# Swapping side chains on a minibinder for a Bacillota AP2 domain-containing protein

The target, an AP2 domain-containing protein from Bacillota (possibly one domain of it): MGAFIDLTGKTFGRLTVLREAPKNRSATGRSQRMWLCRCSCGNEKVVFGEKLRQGRTLSCGCLHEDIIKTARDQTTHGESRSRLHTVWAGMLKRCRNPRHHQYANYGGRGITVCPEWYSYESFRDWAMSSGYDPEAPRGVCTLDRIDVNGNYEPSNCRWVDMKVQASNRRAPRRNHQ

The starting design, a 74-residue minibinder: LMAEILRLQREVNAYIDGLPPGYDPDDPAFMRQMDIFQKRAEGLFRRAVRAGDAAAHEVAARTFMRMIDAYEPN

Predicted starting complex, target first:
């Protein structure tokens, strides 16, 4: 009567689980379930189920390479901080700094940021795996809360085009078919 | 845990308080020191979350806010 959790078909970052793979024994001889995943870049990777569920493995390795390449490109162009870093900083300022001009609409309403996102690296990893486009022009790829009364956290955030959002005056529709 | 976070907070505040007026947040030495602080803060912050230590979490969050203000000084 073990707590088997079938991950087949589920998506974790860039990885979609295809099927269970042969178990791998730990250093203590204990078996751990492993899953064969297809990465959105086309590669396959076998991952421990626990790392998938914990959000510790989000790609075949391509996400990490993209993060490093993007950071190097920004340094080469003389930029000290990425647009994503500014998004992250702005999110925390409006939720935590009472003197910020948007605080009344965010932190003043009790809107918080999940603990993991106080780490820029954790936020960046989520953003890069969830549709953030570092090449997008300003206003095209922006952080949006799905429930405007909810907190900043992976389950309540998405990347949207501000033109679509502004023209609708409501949360953008996800998919009507 | 709280003692480690308070030490980090003091180090971050002392470093930022010692910056000259009009310092360049693009300066490589500044960026490198802030990265060191951020990596320490991330580890301690995760420990505070795992332990459910709200007081430690709040001190770490305030430390992050101080660092964010230094990155974007306007």
């Amino acid at each position: 009567m073990g707590a088997f959790i079938d991950l087949t078909g589920k998506t974790f970052g860039r990885l979609t689980v295809l099927r269970e793979a042969p178990k791998n024994r730990s250093a203590t001889g204990r078996s751990q379930r492993m899953w064969l995943c297809r990465c959105s870049c086309g590669n396959e990777k076998v991952v421990f189920g626990e790392k998938l569920r914990q959000g510790r493995t989000l790609s075949c390795g391509c996400l990490h390479e993209d993060i490093i390449k993007t950071a190097r490109d920004q340094t080469t162009h003389g930029e000290s901080r990425s647009r994503l870093h500014t998004v992250w900083a702005g999110m925390l300022k409006r939720c935590r700094n009472p003197r910020h001009h948007q605080y009344a609409n965010y932190g003043g309403r009790g809107i918080t940021v999940c603990p993991e996102w106080y780490s820029y690296e954790s936020f960046r990893d989520w953003a890069m795996s969830s549709g953030y486009d570092p090449e997008a022009p300003r206003g095209v790829c922006t952080l949006d809360r799905i429930d405007v009364n909810g907190n900043y956290e992976p389950s309540n955030c998405r990347w949207v085009d501000m033109k679509v959002q502004a023209s609708n005056r409501r949360a953008p529709r996800r998919n009507h078919q | 845990l709280m003692a480690e976070i308070l030490r980090l907070q003091r180090e971050v505040n002392a470093y930022i308080d010692g910056l000259p007026p009009g310092y360049d947040p693009d300066d490589p030495a500044f960026m490198r020191q802030m990265d060191i602080f951020q990596k320490r803060a991330e580890g301690l912050f995760r420990r505070a979350v795992r332990a459910g230590d709200a007081a430690a979490h709040e001190v770490a969050a305030r430390t992050f806010m101080r660092m964010i203000d230094a990155y974007e000084p306007n």

The target site is largely helical. W88, A89, L92, P115 and Y118 offer a mostly nonpolar surface, accompanied by positively charged R81, K93, R96 and R99 and by a stretch from S119 to E121 that can form hydrogen bonds. The binder faces it with helices 2 and 3. Residues numbered 80 and above always belong to the target.

All structures and binding outcomes here are computed predictions, not laboratory measurements. Each round starts from the best design so far and is compared with it.

## Round 1: R62->K

R62->K renders the binder neither more nor less potent in predicted binding. On helix 3, arginine and lysine alike only graze target R96, so the swap preserves the charge and changes little else. It is not kept.

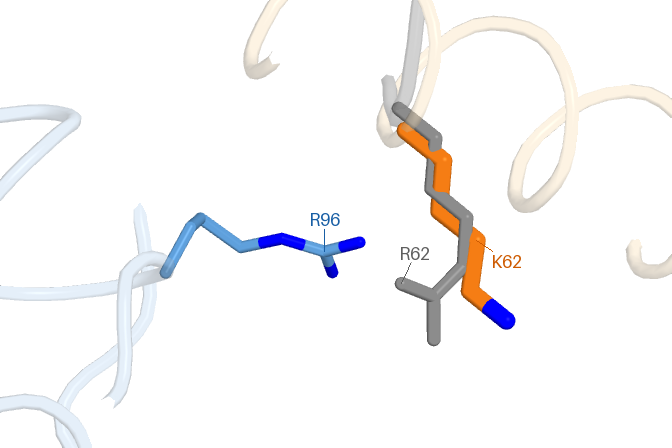
R62->K beside target R96, with the old side chain gray, the new one orange and target residues blue. Each close-up shows one of several predicted models, with close polar atoms joined by dashes; the text follows the consensus of the predictions, so the two can differ.

## Round 2: E58->Y

The predicted effect of E58->Y on binding is negative. Binder E58, on helix 3, forms a salt bridge with target R96, which neutral tyrosine cannot replace. That is a plausible cause, though the variant cannot be placed reliably on the target. E58 stays.

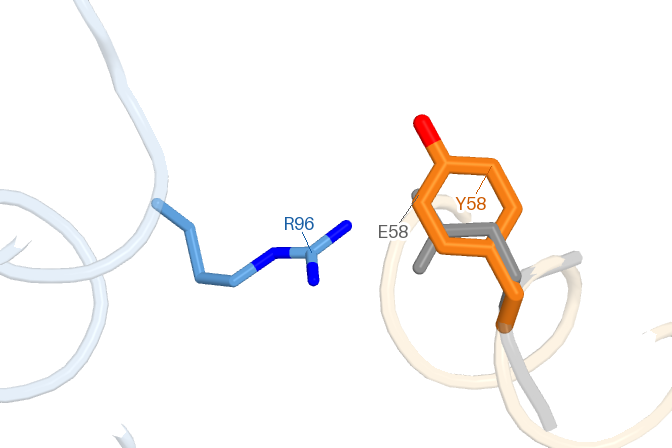
E58->Y near target R96, overlaid on the earlier pose.

## Round 3: R46->A and E58->R

Here's the takeaway for R46->A with E58->R: predicted binding deteriorates. Binder R46, on helix 2, only brushes target S119, while arginine at 58 would put a positive charge opposite target R96. Repulsion is a reasonable suspect, but the new contacts are uncertain and neither swap is tested alone. Both are dropped.

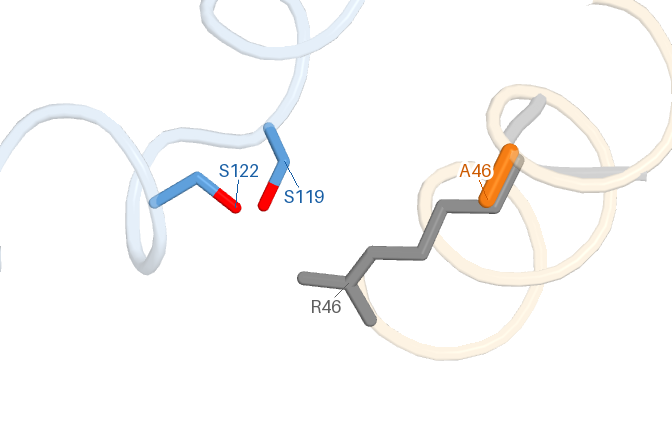
R46->A near target S119 and S122, overlaid on the earlier pose.

## Round 4: E58->T

Due to E58->T, the modelled interaction is undermined. Threonine is short and uncharged, and the variant has no dependable bound arrangement. Small, aromatic and positive replacements all give up the acid that pairs with target R96, suggesting that this charge matters. E58 stays again.

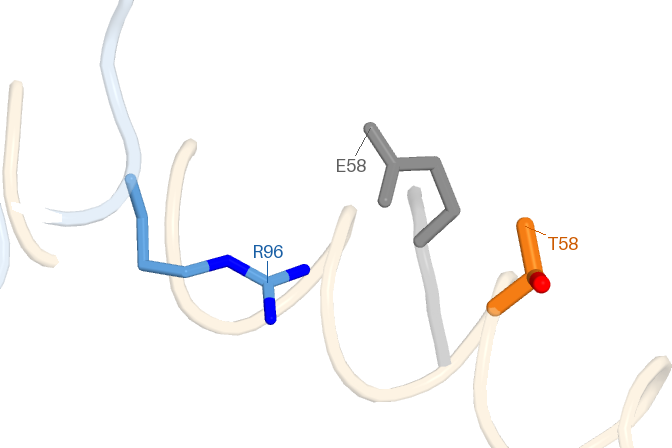
E58->T beside target R96.

## Round 5: M65->R

M65->R is predicted to render the binder less potent at binding the target. From helix 3, M65 rests against target L92, K93 and R96. Where arginine would settle is unclear, but its charge probably suits neither the leucine nor the basic neighbours. Methionine is retained.

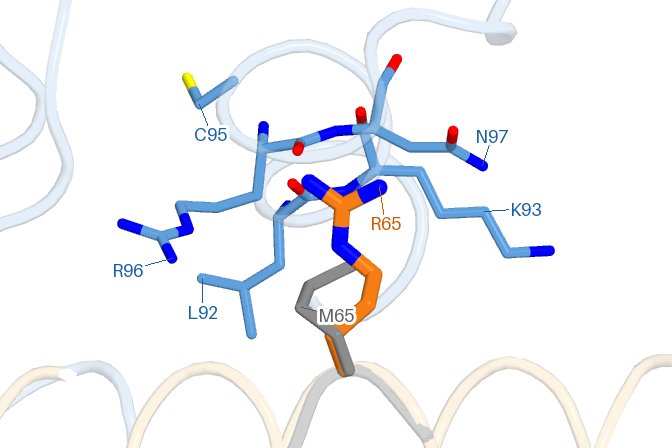
M65->R among target L92, K93, C95, R96 and N97, overlaid on the earlier pose.

## Round 6: Q38->F

The effect of Q38->F on computed binding is negative. Q38, on helix 2, makes only glancing contact with target W88 and Y120. Aromatic neighbours might seem to invite another ring, but the variant yields no trustworthy complex, and the contacts do not explain why. Glutamine remains.

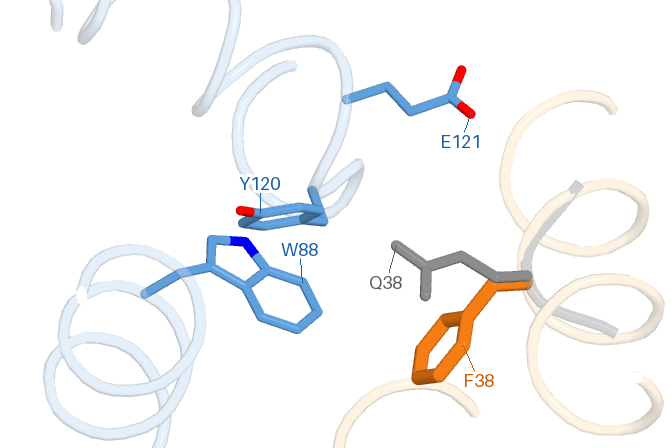
Q38->F near target W88, Y120 and E121, overlaid on the earlier pose.

## Round 7: I68->L

The takeaway for I68->L is that predicted binding improves greatly. On helix 3, isoleucine touches target W88, A89, L92 and K93, whereas leucine sits on just A89 and L92. Elsewhere, binder R46 gains a hydrogen bond to target S119, and binder F64 shifts from target Y118 to L92. Binder Y71 leaves target H85, and binder E72 loses its salt bridge to R81.

Leucine branches farther from the backbone and generally suits helices better, so it may let the binder seat more comfortably even as some contacts disappear. L68 is carried forward.

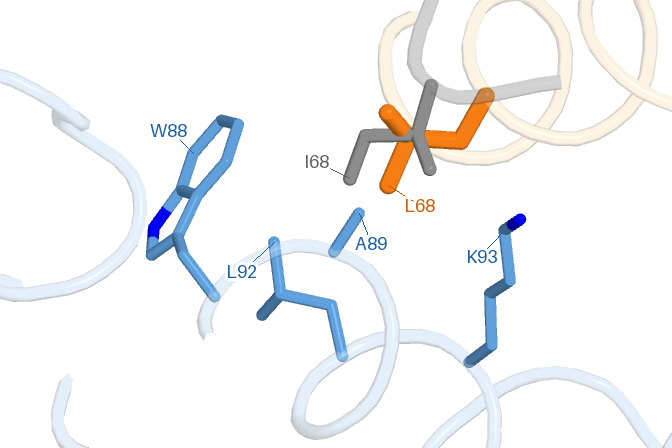
I68->L against target W88, A89, L92 and K93.

## Round 8: E42->D

Due to E42->D, the predicted interaction is reinforced. At this helix 2 position, both acids hydrogen-bond to target S119 and the backbone of Y120, despite the like charge of E121 nearby. Aspartate adds a bond to the E121 backbone and leans on E121 instead of Y120. Meanwhile, target K93 trades contact with binder M65 for L68.

The shorter side chain probably holds its carboxylate more snugly against the target backbone. D42 joins L68 in the best design so far.

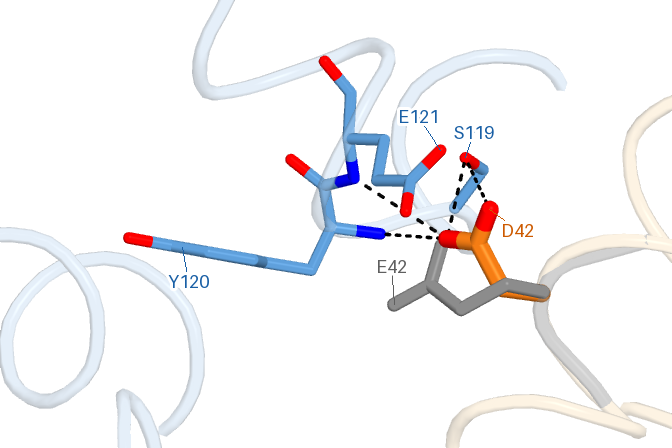
E42->D with target S119, Y120 and E121, the old binder overlaid on the new pose.

## Round 9: Y71->E

Y71->E leaves the binder's predicted potency about the same. Tyrosine, at the end of helix 3, hardly reaches target S80, while glutamate forms a salt bridge with R81. Such a pair may gain little over each charge's interactions with water. The swap is set aside.

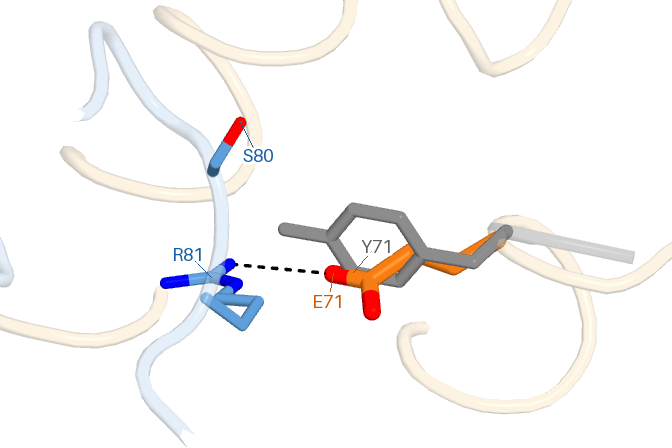
Y71->E beside target S80 and R81.

## Round 10: V49->M

The predicted effect of V49->M on binding is strongly negative. V49, on helix 2, nestles against target P115 and E116. The longer methionine may not fit there, although without a reliable structure for the variant, crowding remains an inference. Valine stays.

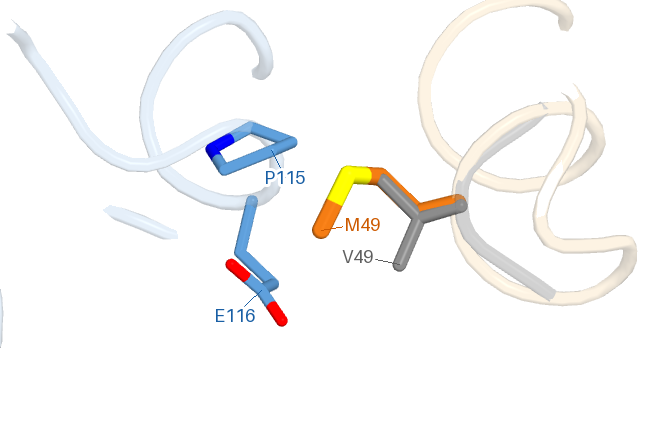
V49->M near target P115 and E116, overlaid on the earlier pose.

## Round 11: D42->N

Here's the takeaway for D42->N: modelled binding deteriorates sharply. Asparagine still touches target S119 and bonds to the Y120 backbone, but it loses the hydrogen bond to S119 and both the packing and the backbone bond with E121.

Removing a negative charge beside target E121 might look helpful. However, an amide replaces an acceptor oxygen with a donor group, which probably matches this stretch poorly. D42 is retained.

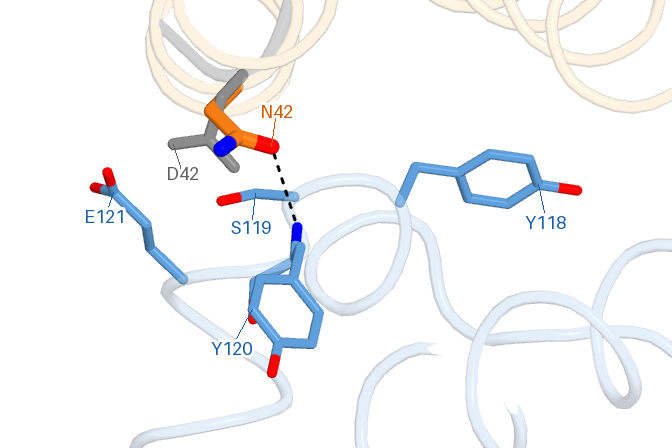
D42->N with target Y118, S119, Y120 and E121.

## Round 12: F64->I and Y71->E

With F64->I and Y71->E together, the computed interaction is reinforced. On helix 3, F64 lies against target W88 and L92, while the smaller isoleucine touches only W88. Binder E71 again pairs with target R81, and binder D35 now does too. Binder L68 moves from target K93 to W88, M65 regains K93, and D42 loses its bond to the E121 backbone.

Y71->E alone makes little difference, which points to F64->I or to the combination; the isoleucine is not tested by itself. Both swaps are carried forward.

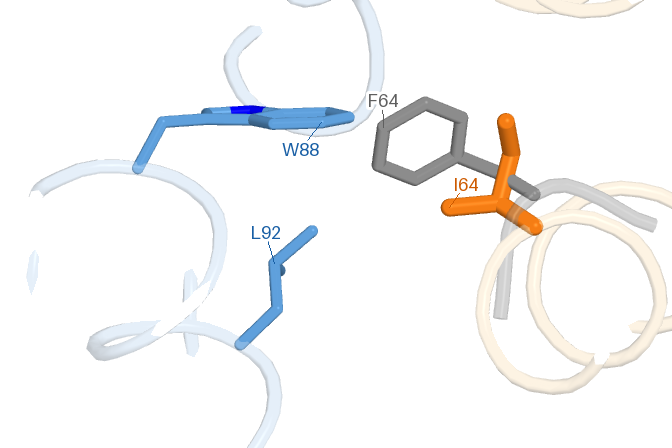
F64->I against target W88 and L92.

## Round 13: H57->F

H57->F renders the binder less potent in predicted binding. Either ring, on helix 3, contacts target P115 and Y118, but only histidine can hydrogen-bond to the P115 backbone. Losing that bond is the likely cost, even though binder D42 recovers its bond to the target E121 backbone. Histidine stays.

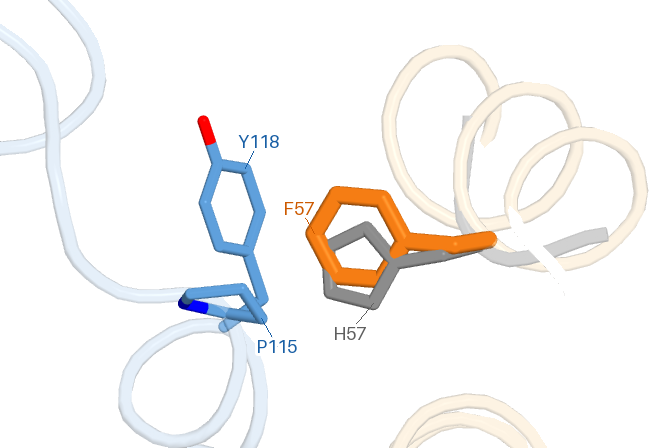
H57->F beside target P115 and Y118.

## Round 14: F45->V

The effect of F45->V on predicted binding is neutral. Valine keeps this helix 2 position in contact with target Y118 and S119. Binder I64 also reaches Y118, while binder D35 loses its salt bridge to target R81. The large ring appears dispensable, but the best design so far keeps F45.

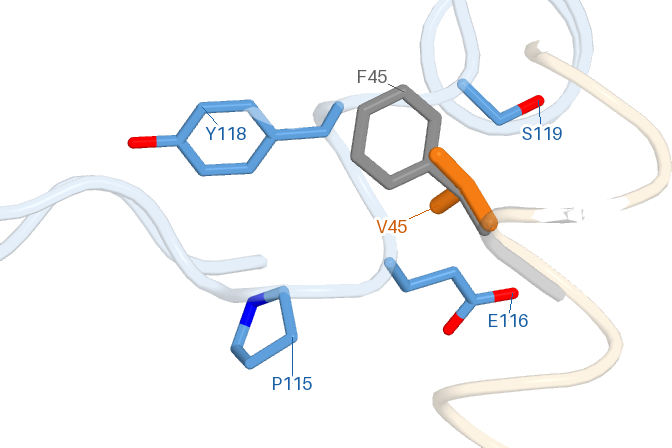
F45->V with target P115, E116, Y118 and S119.

## Round 15: F45->V and E71->I

The takeaway for F45->V with E71->I is that predicted binding holds steady. Valine again covers target Y118 and S119, and binder I64 again reaches Y118. Isoleucine at 71 gives up the salt bridge to target R81 and finds no lasting contact, further suggesting that this bridge adds little. Neither swap is kept.

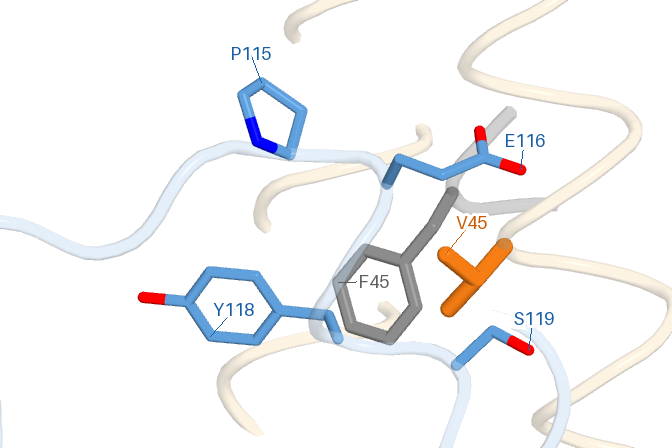
F45->V in the double swap, with target P115, E116, Y118 and S119.

## The design with E42->D, F64->I, I68->L and Y71->E

The best design overall comes from round 12 and is predicted to bind far better than the start, with a confidently modelled interface.

Its sequence: LMAEILRLQREVNAYIDGLPPGYDPDDPAFMRQMDIFQKRADGLFRRAVRAGDAAAHEVAARTIMRMLDAEEPN

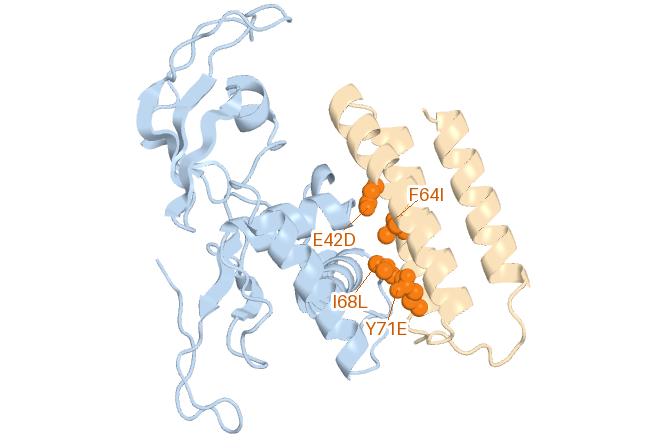
The whole final complex, with the target pale blue, the binder pale orange and side chains that differ from the start as orange spheres.

## What this target wants from a binder

Against target W88, A89 and L92, the predictions favor nonpolar side chains of the appropriate shape on helix 3: leucine over isoleucine at 68, methionine over arginine at 65, and isoleucine at 64, at least alongside E71. Around target P115, they favor compact valine at binder position 49 and a hydrogen-bonding histidine at 57.

Among the polar contacts, they favor aspartate at binder position 42, facing target S119 and the adjacent backbone, and glutamate at 58, facing target R96. Binder positions 45, 62 and 71 tolerate the alternatives tried, so an added salt bridge or a larger ring need not raise predicted affinity.

The swaps to avoid most, by these predictions, are methionine at 49 and asparagine at 42. Removing the acid at 58, adding positive charge at 65, and placing phenylalanine at 38 or 57 are also disfavored.